The site on the DCDC2 protein of Branchiostoma posed a problem of mixed chemistry. Acidic and basic side chains lay close together beside a proline-containing loop, so a binder had to accommodate both charges while covering the nonpolar surface nearby. All structures and binding effects described here were computed, not measured.

Target sequence: MSSLQAAQAVRTVHIHKNGDKFQDPKKFVVNQRQCPDMDTFLDEVTKKMGPTSRGPLRRIHTPNTGHQVPHLQDLQPGQHYVAAGNERFEKMK

Starting nanobody sequence: EVQLVESGGGLVQAGGSLRLSCVASGIISSSSWLAWYRQPPGNERDWVATITRHSTYYADSVKGRFTVSRDNAKNTLYLQMNSLEPEDTATYYCWDSSRDIWGQGTLVTVSS

This is the structural model for those sequences.
Amino acid sequence: MSSLQAAQAVRTVHIHKNGDKFQDPKKFVVNQRQCPDMDTFLDEVTKKMGPTSRGPLRRIHTPNTGHQVPHLQDLQPGQHYVAAGNERFEKMK
Amino acid sequence: EVQLVESGGGLVQAGGSLRLSCVASGIISSSSWLAWYRQPPGNERDWVATITRHSTYYADSVKGRFTVSRDNAKNTLYLQMNSLEPEDTATYYCWDSSRDIWGQGTLVTVSS
């Protein structure tokens, strides 16, 4: 029970900045024991990748369909996501 | 129900300063991102500044001139605006990320 949750609590994801086709995705380690929520994670992502013209990165989207990922626990290991500020999601090609 | 109320707007000469306040009617989470946006006449609402628990962020157009801060004990967000330019003329709104709520705005007019 707790050891399964502990194994899933640490994972690596790849983050793309919404609307920025020139910046390579960056790899982030998500440790939910030290990073309790999406807002804390996205603050760190914004520090590394910079804000968009519409603000710091505050939402995470699936790359193909653009669905918002609402909770940090929903991020899957090895997966790619798009981080956006207050602008519309822009589908990657 | 929490409401946000902006104040401190007014008419100011170019090169002048204003300090805006945004007071919440209830407790705002210390982890909430609080932000200032502005809507120039006839234009879309633009991002100005954001303060998180750990960091502050600014739009390029206001870096070095504006400072965002918060007083959690007073449930208040501030925007210190220095070296104002006519292009800063707008209605300024505060925003609370946790509730996704906006204030009603305070008008800033910068005359040349």
């Amino acid at each position: 029970m707790s050891s399964l949750q502990a194994a899933q609590a640490v994972r690596t994801v790849h983050i793309h900045k919404n609307g920025d086709k020139f910046q390579d995705p960056k790899k982030f380690v998500v440790n939910q024991r030290q990073c309790p929520d999406m807002d804390t994670f996205l603050d760190e992502v914004t520090k590394k990748m910079g804000p968009t013209s519409r603000g710091p990165l505050r939402r995470i989207h699936t790359p193909n369909t653009g669905h918002q990922v609402p909770h940090l626990q929903d991020l899957q290991p090895g997966q790619h996501y798009v981080a956006a500020g207050n602008e519309r999601f822009e589908k990657m090609k | 129900e929490v409401q946000l109320v902006e104040s401190g707007g007014g008419l100011v000469q170019a090169g002048g300063s204003l300090r805006l306040s945004c007071v919440a009617s209830g407790i705002i989470s210390s982890s909430s991102w609080l932000a200032w946006y502005r809507q120039p006449p006839g234009n879309e609402r633009d991002w100005v500044a954001t303060i998180t628990r750990h960091s502050t962020y600014y739009a390029d157009s206001v870096k070095g001139r504006f400072t965002v801060s918060r007083d959690n004990a007073k449930n208040t967000l501030y925007l210190q605006m220095n070296s104002l330019e006519p292009e800063d003329t707008a209605t300024y709104y505060c925003w609370d990320s946790s509730r996704d709520i906006w204030g009603q705005g305070t008008l800033v007019t910068v005359s040349s």

Numbering is sequential along each chain and follows no antibody scheme. Initially, the binder's CDR1 residue Trp33 lay against target Asp39, Leu42, Pro56, Leu57 and Arg58. In CDR2, Thr52, Ser55 and Tyr57 hydrogen-bonded to the target's helical Asp43, while framework Trp47 covered the loop from Pro51 to Pro56. Every edit was made in the binder, and each candidate was compared with the template, the best design up to that point.

## Candidate 1

Following S55G and Y57F, the binder was predicted to bind much more weakly. No reliable pose emerged. The edits removed CDR2 hydroxyls that had served as donors to target Asp43, which may have left that carboxylate poorly satisfied.

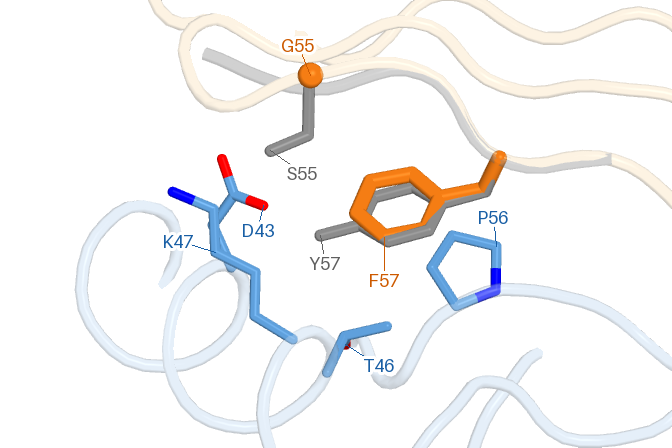
S55G and Y57F, overlaid on the template's pose near target Asp43, Thr46 and Pro56, with old side chains gray, new ones orange and target residues blue. Here and below, any dashes link polar atoms that lie close in one sampled model; some don't hold up in repeat predictions, and the text doesn't count them.

## Candidate 2

For W33L and T52N, predicted binding went down sharply. Leucine offered less surface than the indole spanning target Asp39 to Arg58, and asparagine altered a hydrogen-bond partner of Asp43. The binder could not be placed reliably, leaving the cause unresolved.

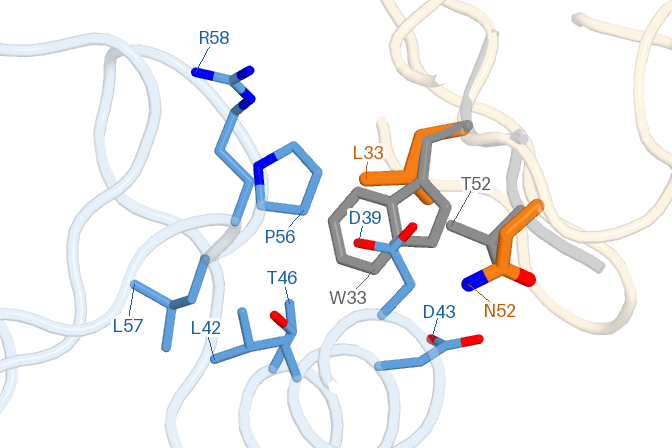
W33L and T52N, overlaid on the template's pose near target Asp39, Asp43 and Arg58.

## Candidate 3

With W33H, H54R and S55N engineered in, the target was expected to find the binder a tighter partner. Binder Asn55 kept the hydrogen bond to target Asp43 and fitted more closely against it, while Arg54, like the histidine before it, only grazed that residue. The smaller His33 retained contact with target Asp39 and Arg58, and neighboring Ser32 gained a hydrogen bond to Asp39. Improved polar pairing may have outweighed the lost indole surface. This candidate became the template.

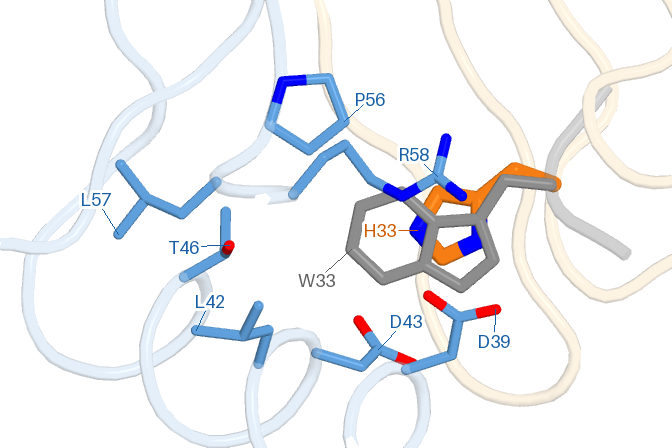
W33H beside target Asp39, Leu42, Pro56 and Arg58.

## Candidate 4

With T50I and Y57H introduced, computed affinity fell steeply, and no dependable pose was found. In CDR2, Thr50 had rested on target Pro56, and Tyr57 had bonded to Asp43 while covering Thr46, Pro51 and Pro56. Isoleucine may have crowded the proline, or the smaller, more polar imidazole may have covered this patch poorly.

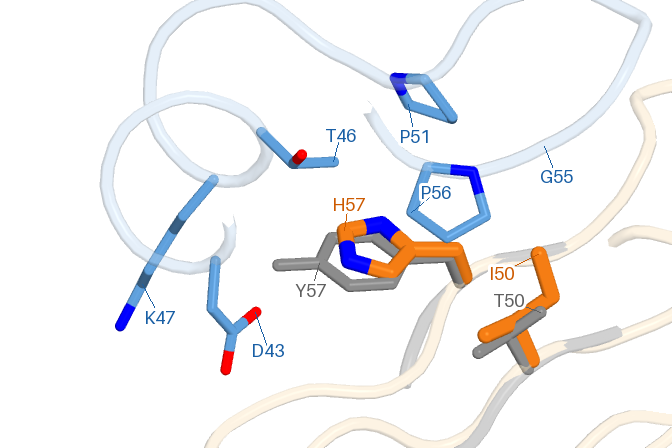
T50I and Y57H, overlaid on the template's pose near target Asp43, Thr46 and Pro56.

## Candidate 5

Against S32D, H33I and T52S, the template remained by far the better predicted binder. The candidate's pose was uncertain. Asp32 placed a negative charge where serine had bonded to target Asp39, a plausible source of repulsion, although His33's contacts with Asp39 and Arg58 and Thr52's with Asp43 were also at stake.

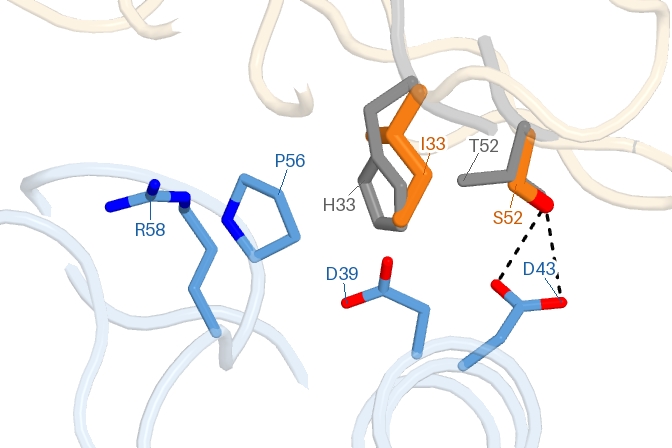
H33I and T52S beside target Asp39, Asp43 and Arg58.

## Candidate 6

Under H33R, N55D and Y57F, modelled binding deteriorated. Binder Arg33 formed a salt bridge with target Asp43, and Asp55 formed one with Lys47. However, Asp55 also brought like charge close to Asp43, Phe57 could not keep the tyrosine's hydrogen bonds, and Ser32 lost Asp39. These costs apparently exceeded the value of the new ion pairs.

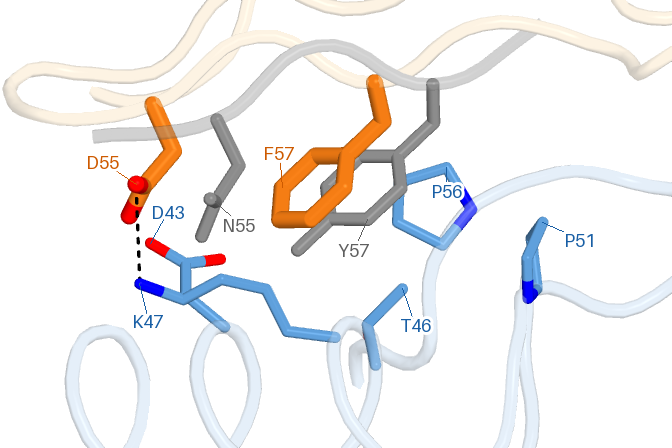
N55D and Y57F beside target Asp43, Thr46 and Lys47.

## Candidate 7

Following H33W and S97E, the binder was predicted to bind more strongly. In CDR3, Ser97 had scarcely reached target Arg58, whereas the longer, acidic Glu97 lay against it and formed a salt bridge. Restored Trp33 contacted target Asp43, Pro56 and Arg58, and Tyr57 reached Lys47, although hydrogen bonds from Ser32 to target Asp39 and Tyr37 to target Asn86 disappeared. The salt bridge was a plausible contributor, but neither edit was tested alone. Both entered the template.

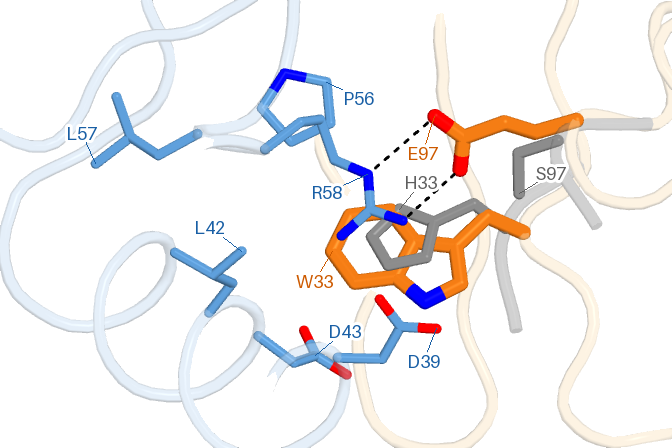
H33W and S97E beside target Asp43, Pro56 and Arg58.

## Candidate 8

For W33G and Y57F, predicted binding went up. Gly33 made almost no contact, and Phe57 gave up the tyrosine's hydrogen bonds while lying against target Asp43, Thr46 and Pro56. Elsewhere, binder Ser32 gained a backbone hydrogen bond to target Arg58, and framework Tyr37 bonded to target Asn86 and the Arg54 backbone. Removing the indole may have let the binder settle differently. Y57F had also appeared in weaker candidates, so its effect may depend on its neighbors. This candidate became the template.

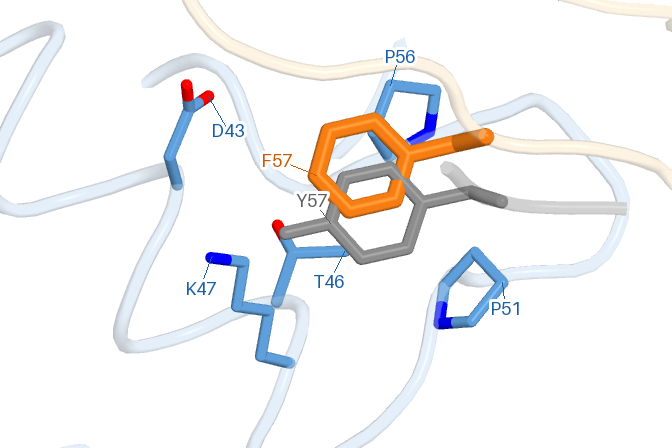
Y57F beside target Asp43, Thr46 and Pro56.

## Candidate 9

With T52V and F57Y engineered in, the target was expected to find the binder a looser partner. Tyr57 regained a hydrogen bond to target Asp43, but Val52, lacking threonine's hydroxyl, lost its own and touched Arg58 instead. Binder Ser32 and Asn55 also lost bonds to target Arg58 and Lys47, respectively. The restored tyrosine apparently could not compensate.

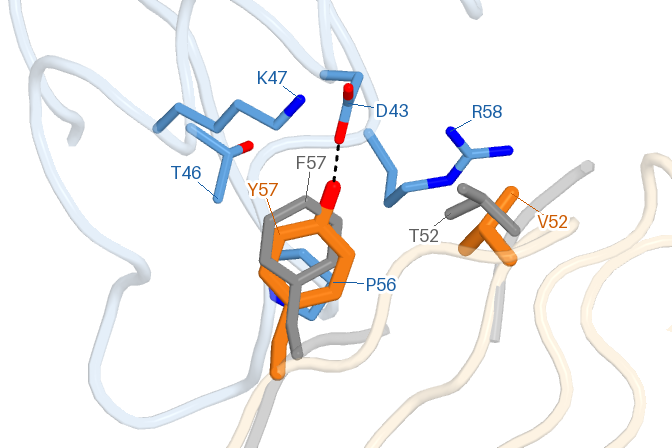
T52V and F57Y beside target Asp43, Pro56 and Arg58.

## Candidate 10

With S32D and E97S introduced, computed affinity fell. Ser97 made no lasting contact, and the salt bridge to target Arg58 passed to binder Asp32, replacing the backbone hydrogen bond there. This put the carboxylate close to target Asp39, suggesting that CDR1 was a poorer place for the charge than CDR3.

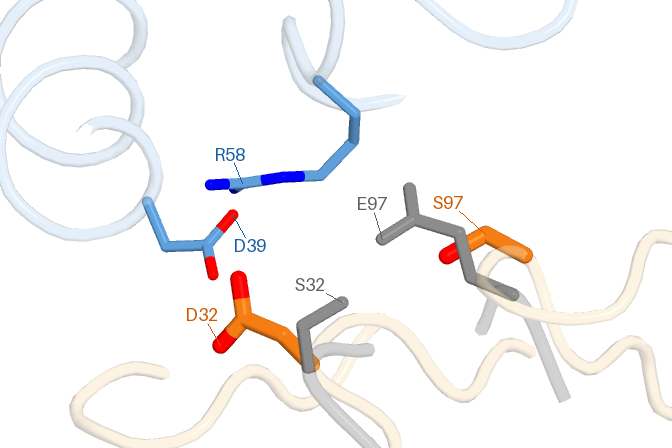
S32D and E97S beside target Asp39 and Arg58.

## Candidate 11

Against R54H and F57N, the template was much the better predicted binder. In CDR2, His54 moved closer to target Thr40 and Asp43, but Asn57 only brushed the Thr46 and Pro56 surface that phenylalanine had covered. Binder Asn55 also lost its bond to Asp43, and Ser32 its bond to Arg58. A small polar amide was probably a poor substitute for the ring.

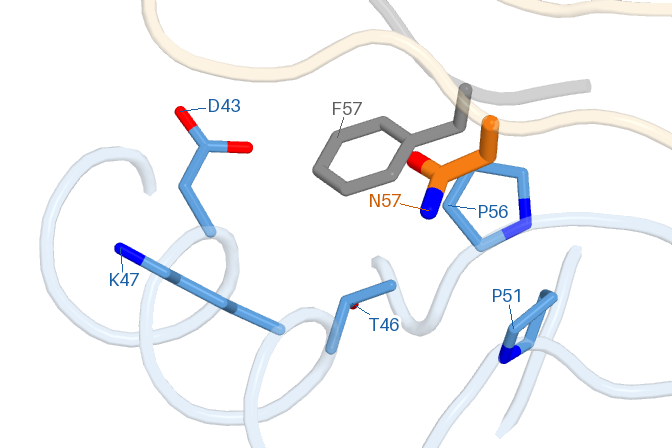
F57N beside target Asp43, Thr46 and Pro56.

## Candidate 12

Under S32M, N55I and E97D, modelled binding deteriorated severely. Ile55 still touched target Asp43 and Lys47 but could not hydrogen-bond to them as asparagine had, probably a costly loss beside charged groups. Met32 traded the backbone bond to target Arg58 for contact with Asp39, and the shorter Asp97 paired with Arg59 instead of Arg58.

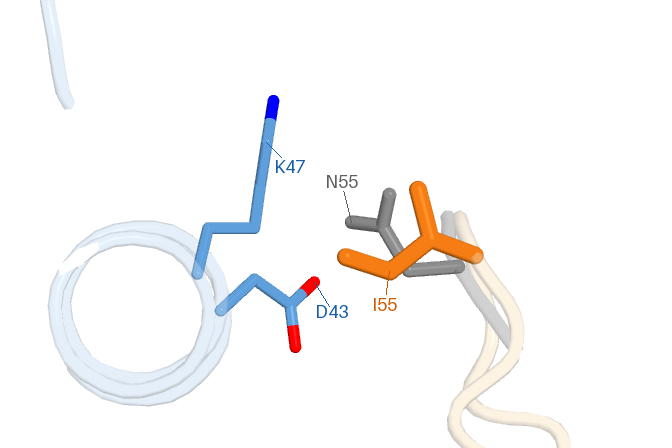
N55I beside target Asp43 and Lys47.

## Candidate 13

Following F57L and E97T, the binder was predicted to bind far more weakly, with no trustworthy pose. Leucine lacked the flat face that had covered target Thr46 and Pro56, and threonine lacked the charge that had paired with Arg58. Either loss could have been responsible.

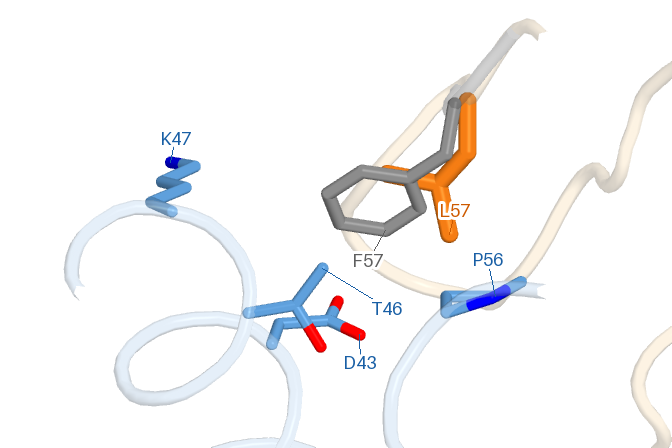
F57L, overlaid on the template's pose near target Asp43, Thr46 and Pro56.

## Candidate 14

For R53K and W95N, predicted binding went down. In the template, CDR2 Arg53 formed a salt bridge with target Asp39, and CDR3 Trp95 rested against Asn86. Neither replacement held a persistent contact. Lysine preserved the charge, which suggested that arginine's reach or guanidinium geometry mattered to that bridge.

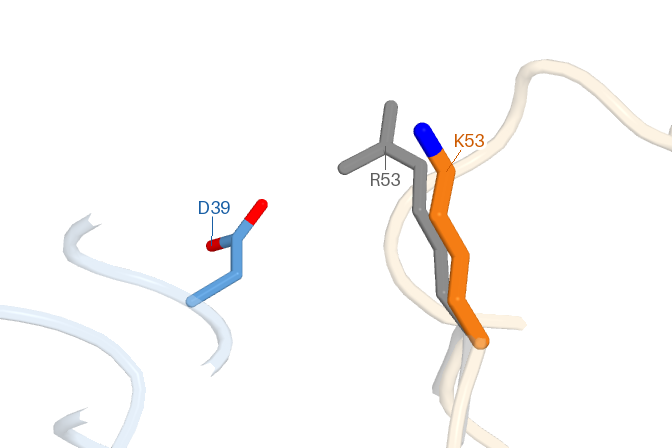
R53K beside target Asp39.

## Candidate 15

With G33R and N55S engineered in, the target was expected to find the binder a much looser partner. Arg33 formed salt bridges with target Asp39 and Asp43, yet Ser55 bonded only to Lys47, and Ser32 lost its backbone bond to Arg58. The new contacts alone did not explain so large a decline. As in candidate 6, arginine here accompanied the loss of Asn55, so the effects could not be separated.

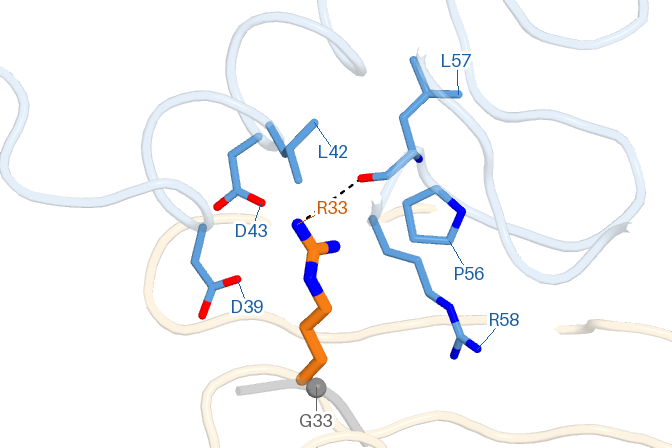
G33R beside target Asp39, Asp43 and Arg58.

## Candidate 16

With F57M and E97Q introduced, computed affinity fell sharply, and the binder's placement was uncertain. Glutamine kept glutamate's length but could not form its salt bridge with target Arg58, while flexible methionine replaced the rigid ring over Thr46 and Pro56. Similar size was apparently insufficient at one or both positions.

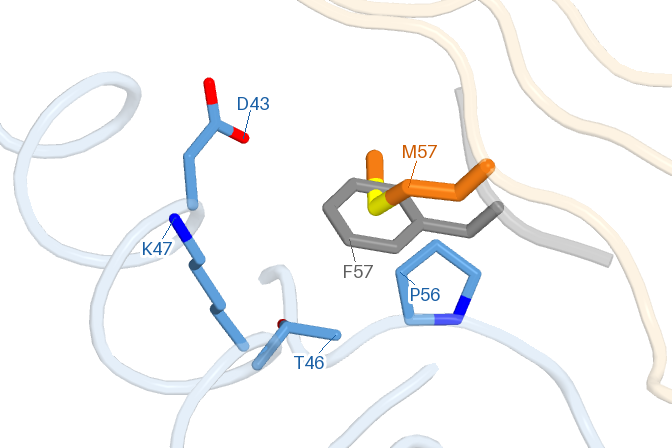
F57M beside target Asp43, Thr46 and Pro56.

## Candidate 17

Against W95L and E97D, the template remained the better predicted binder. Leu95 made only marginal contact with target Asn86, which the larger indole had covered. Asp97 again left target Arg58 for Arg59, forming a salt bridge and a backbone hydrogen bond. Side-chain length thus seemed to determine which arginine was engaged.

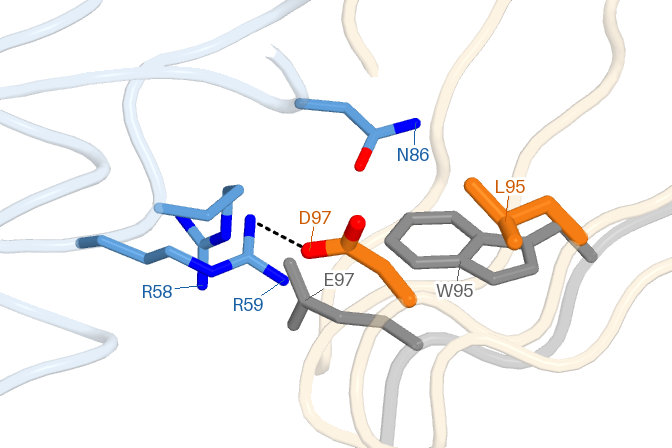
W95L and E97D beside target Arg58, Arg59 and Asn86.

## Candidate 18

Under T50S and R53L, modelled binding deteriorated. Ser50 kept threonine's contact with target Pro56, whereas uncharged Leu53 lost the salt bridge to Asp39 and found no other partner. That loss was the likelier cause, and a new contact between binder Arg54 and target Thr40 did not offset it.

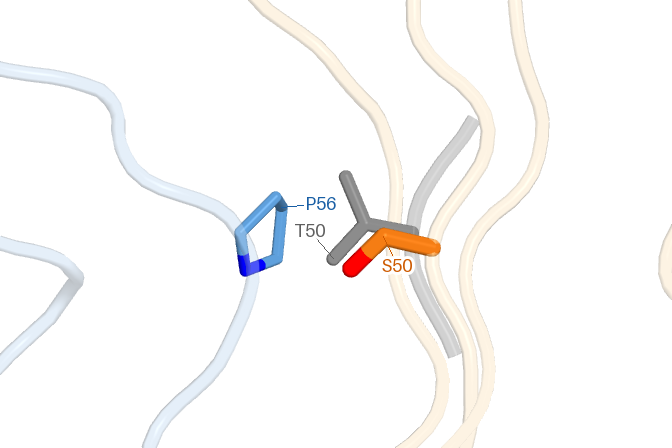
T50S beside target Pro56.

## What the predictions favored

Candidate 8 was the best design overall. It carried W33G, H54R, S55N, Y57F and S97E, had a confidently modelled interface, and was predicted to bind far more strongly than the starting nanobody.

Final sequence: EVQLVESGGGLVQAGGSLRLSCVASGIISSSSGLAWYRQPPGNERDWVATITRRNTFYADSVKGRFTVSRDNAKNTLYLQMNSLEPEDTATYYCWDESRDIWGQGTLVTVSS

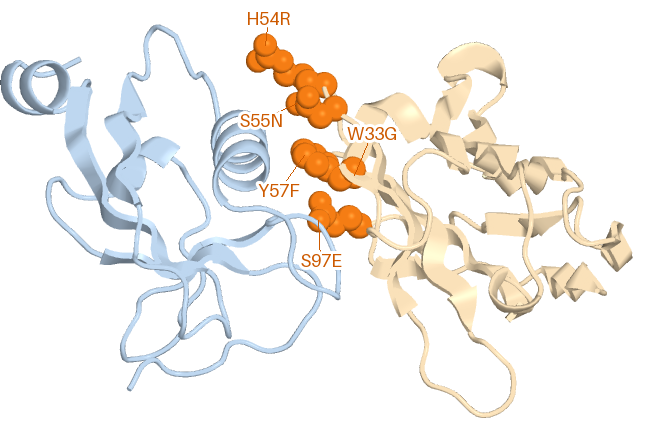
The final complex, with the target pale blue, the binder pale orange and side chains that differ from the start as orange spheres.

Because edits always came in groups, preferences at single positions remained inferences. The predictions favored neutral hydrogen-bonding side chains at the target's helix, with binder Thr52 engaging Asp43 and Asn55 linking Asp43 and Lys47. They favored a six-membered aromatic ring at binder position 57 over target Thr46 and Pro56, and opposite charges of sufficient reach: Arg53 for target Asp39 and Glu97 for target Arg58. Binder position 33 needed no bulk in the final context, where Ser32 made a backbone bond to Arg58.

The unedited framework carried the rest. Its Trp47 covered the target's proline-containing loop beside CDR2 Thr50, and its Tyr37, Arg45 and Asp46 held target Arg54, while Tyr37 and CDR3 Trp95 met Asn86.

The predictions argued against acidic residues at binder positions 32 and 55, near the target's aspartates, and against nonpolar residues at 52 and 55. They also disfavored giving up the ring at 57, shrinking Trp95, or shortening or neutralizing Arg53 and Glu97. Extra salt bridges did not rescue candidates that lost the hydrogen bonds around target Asp43.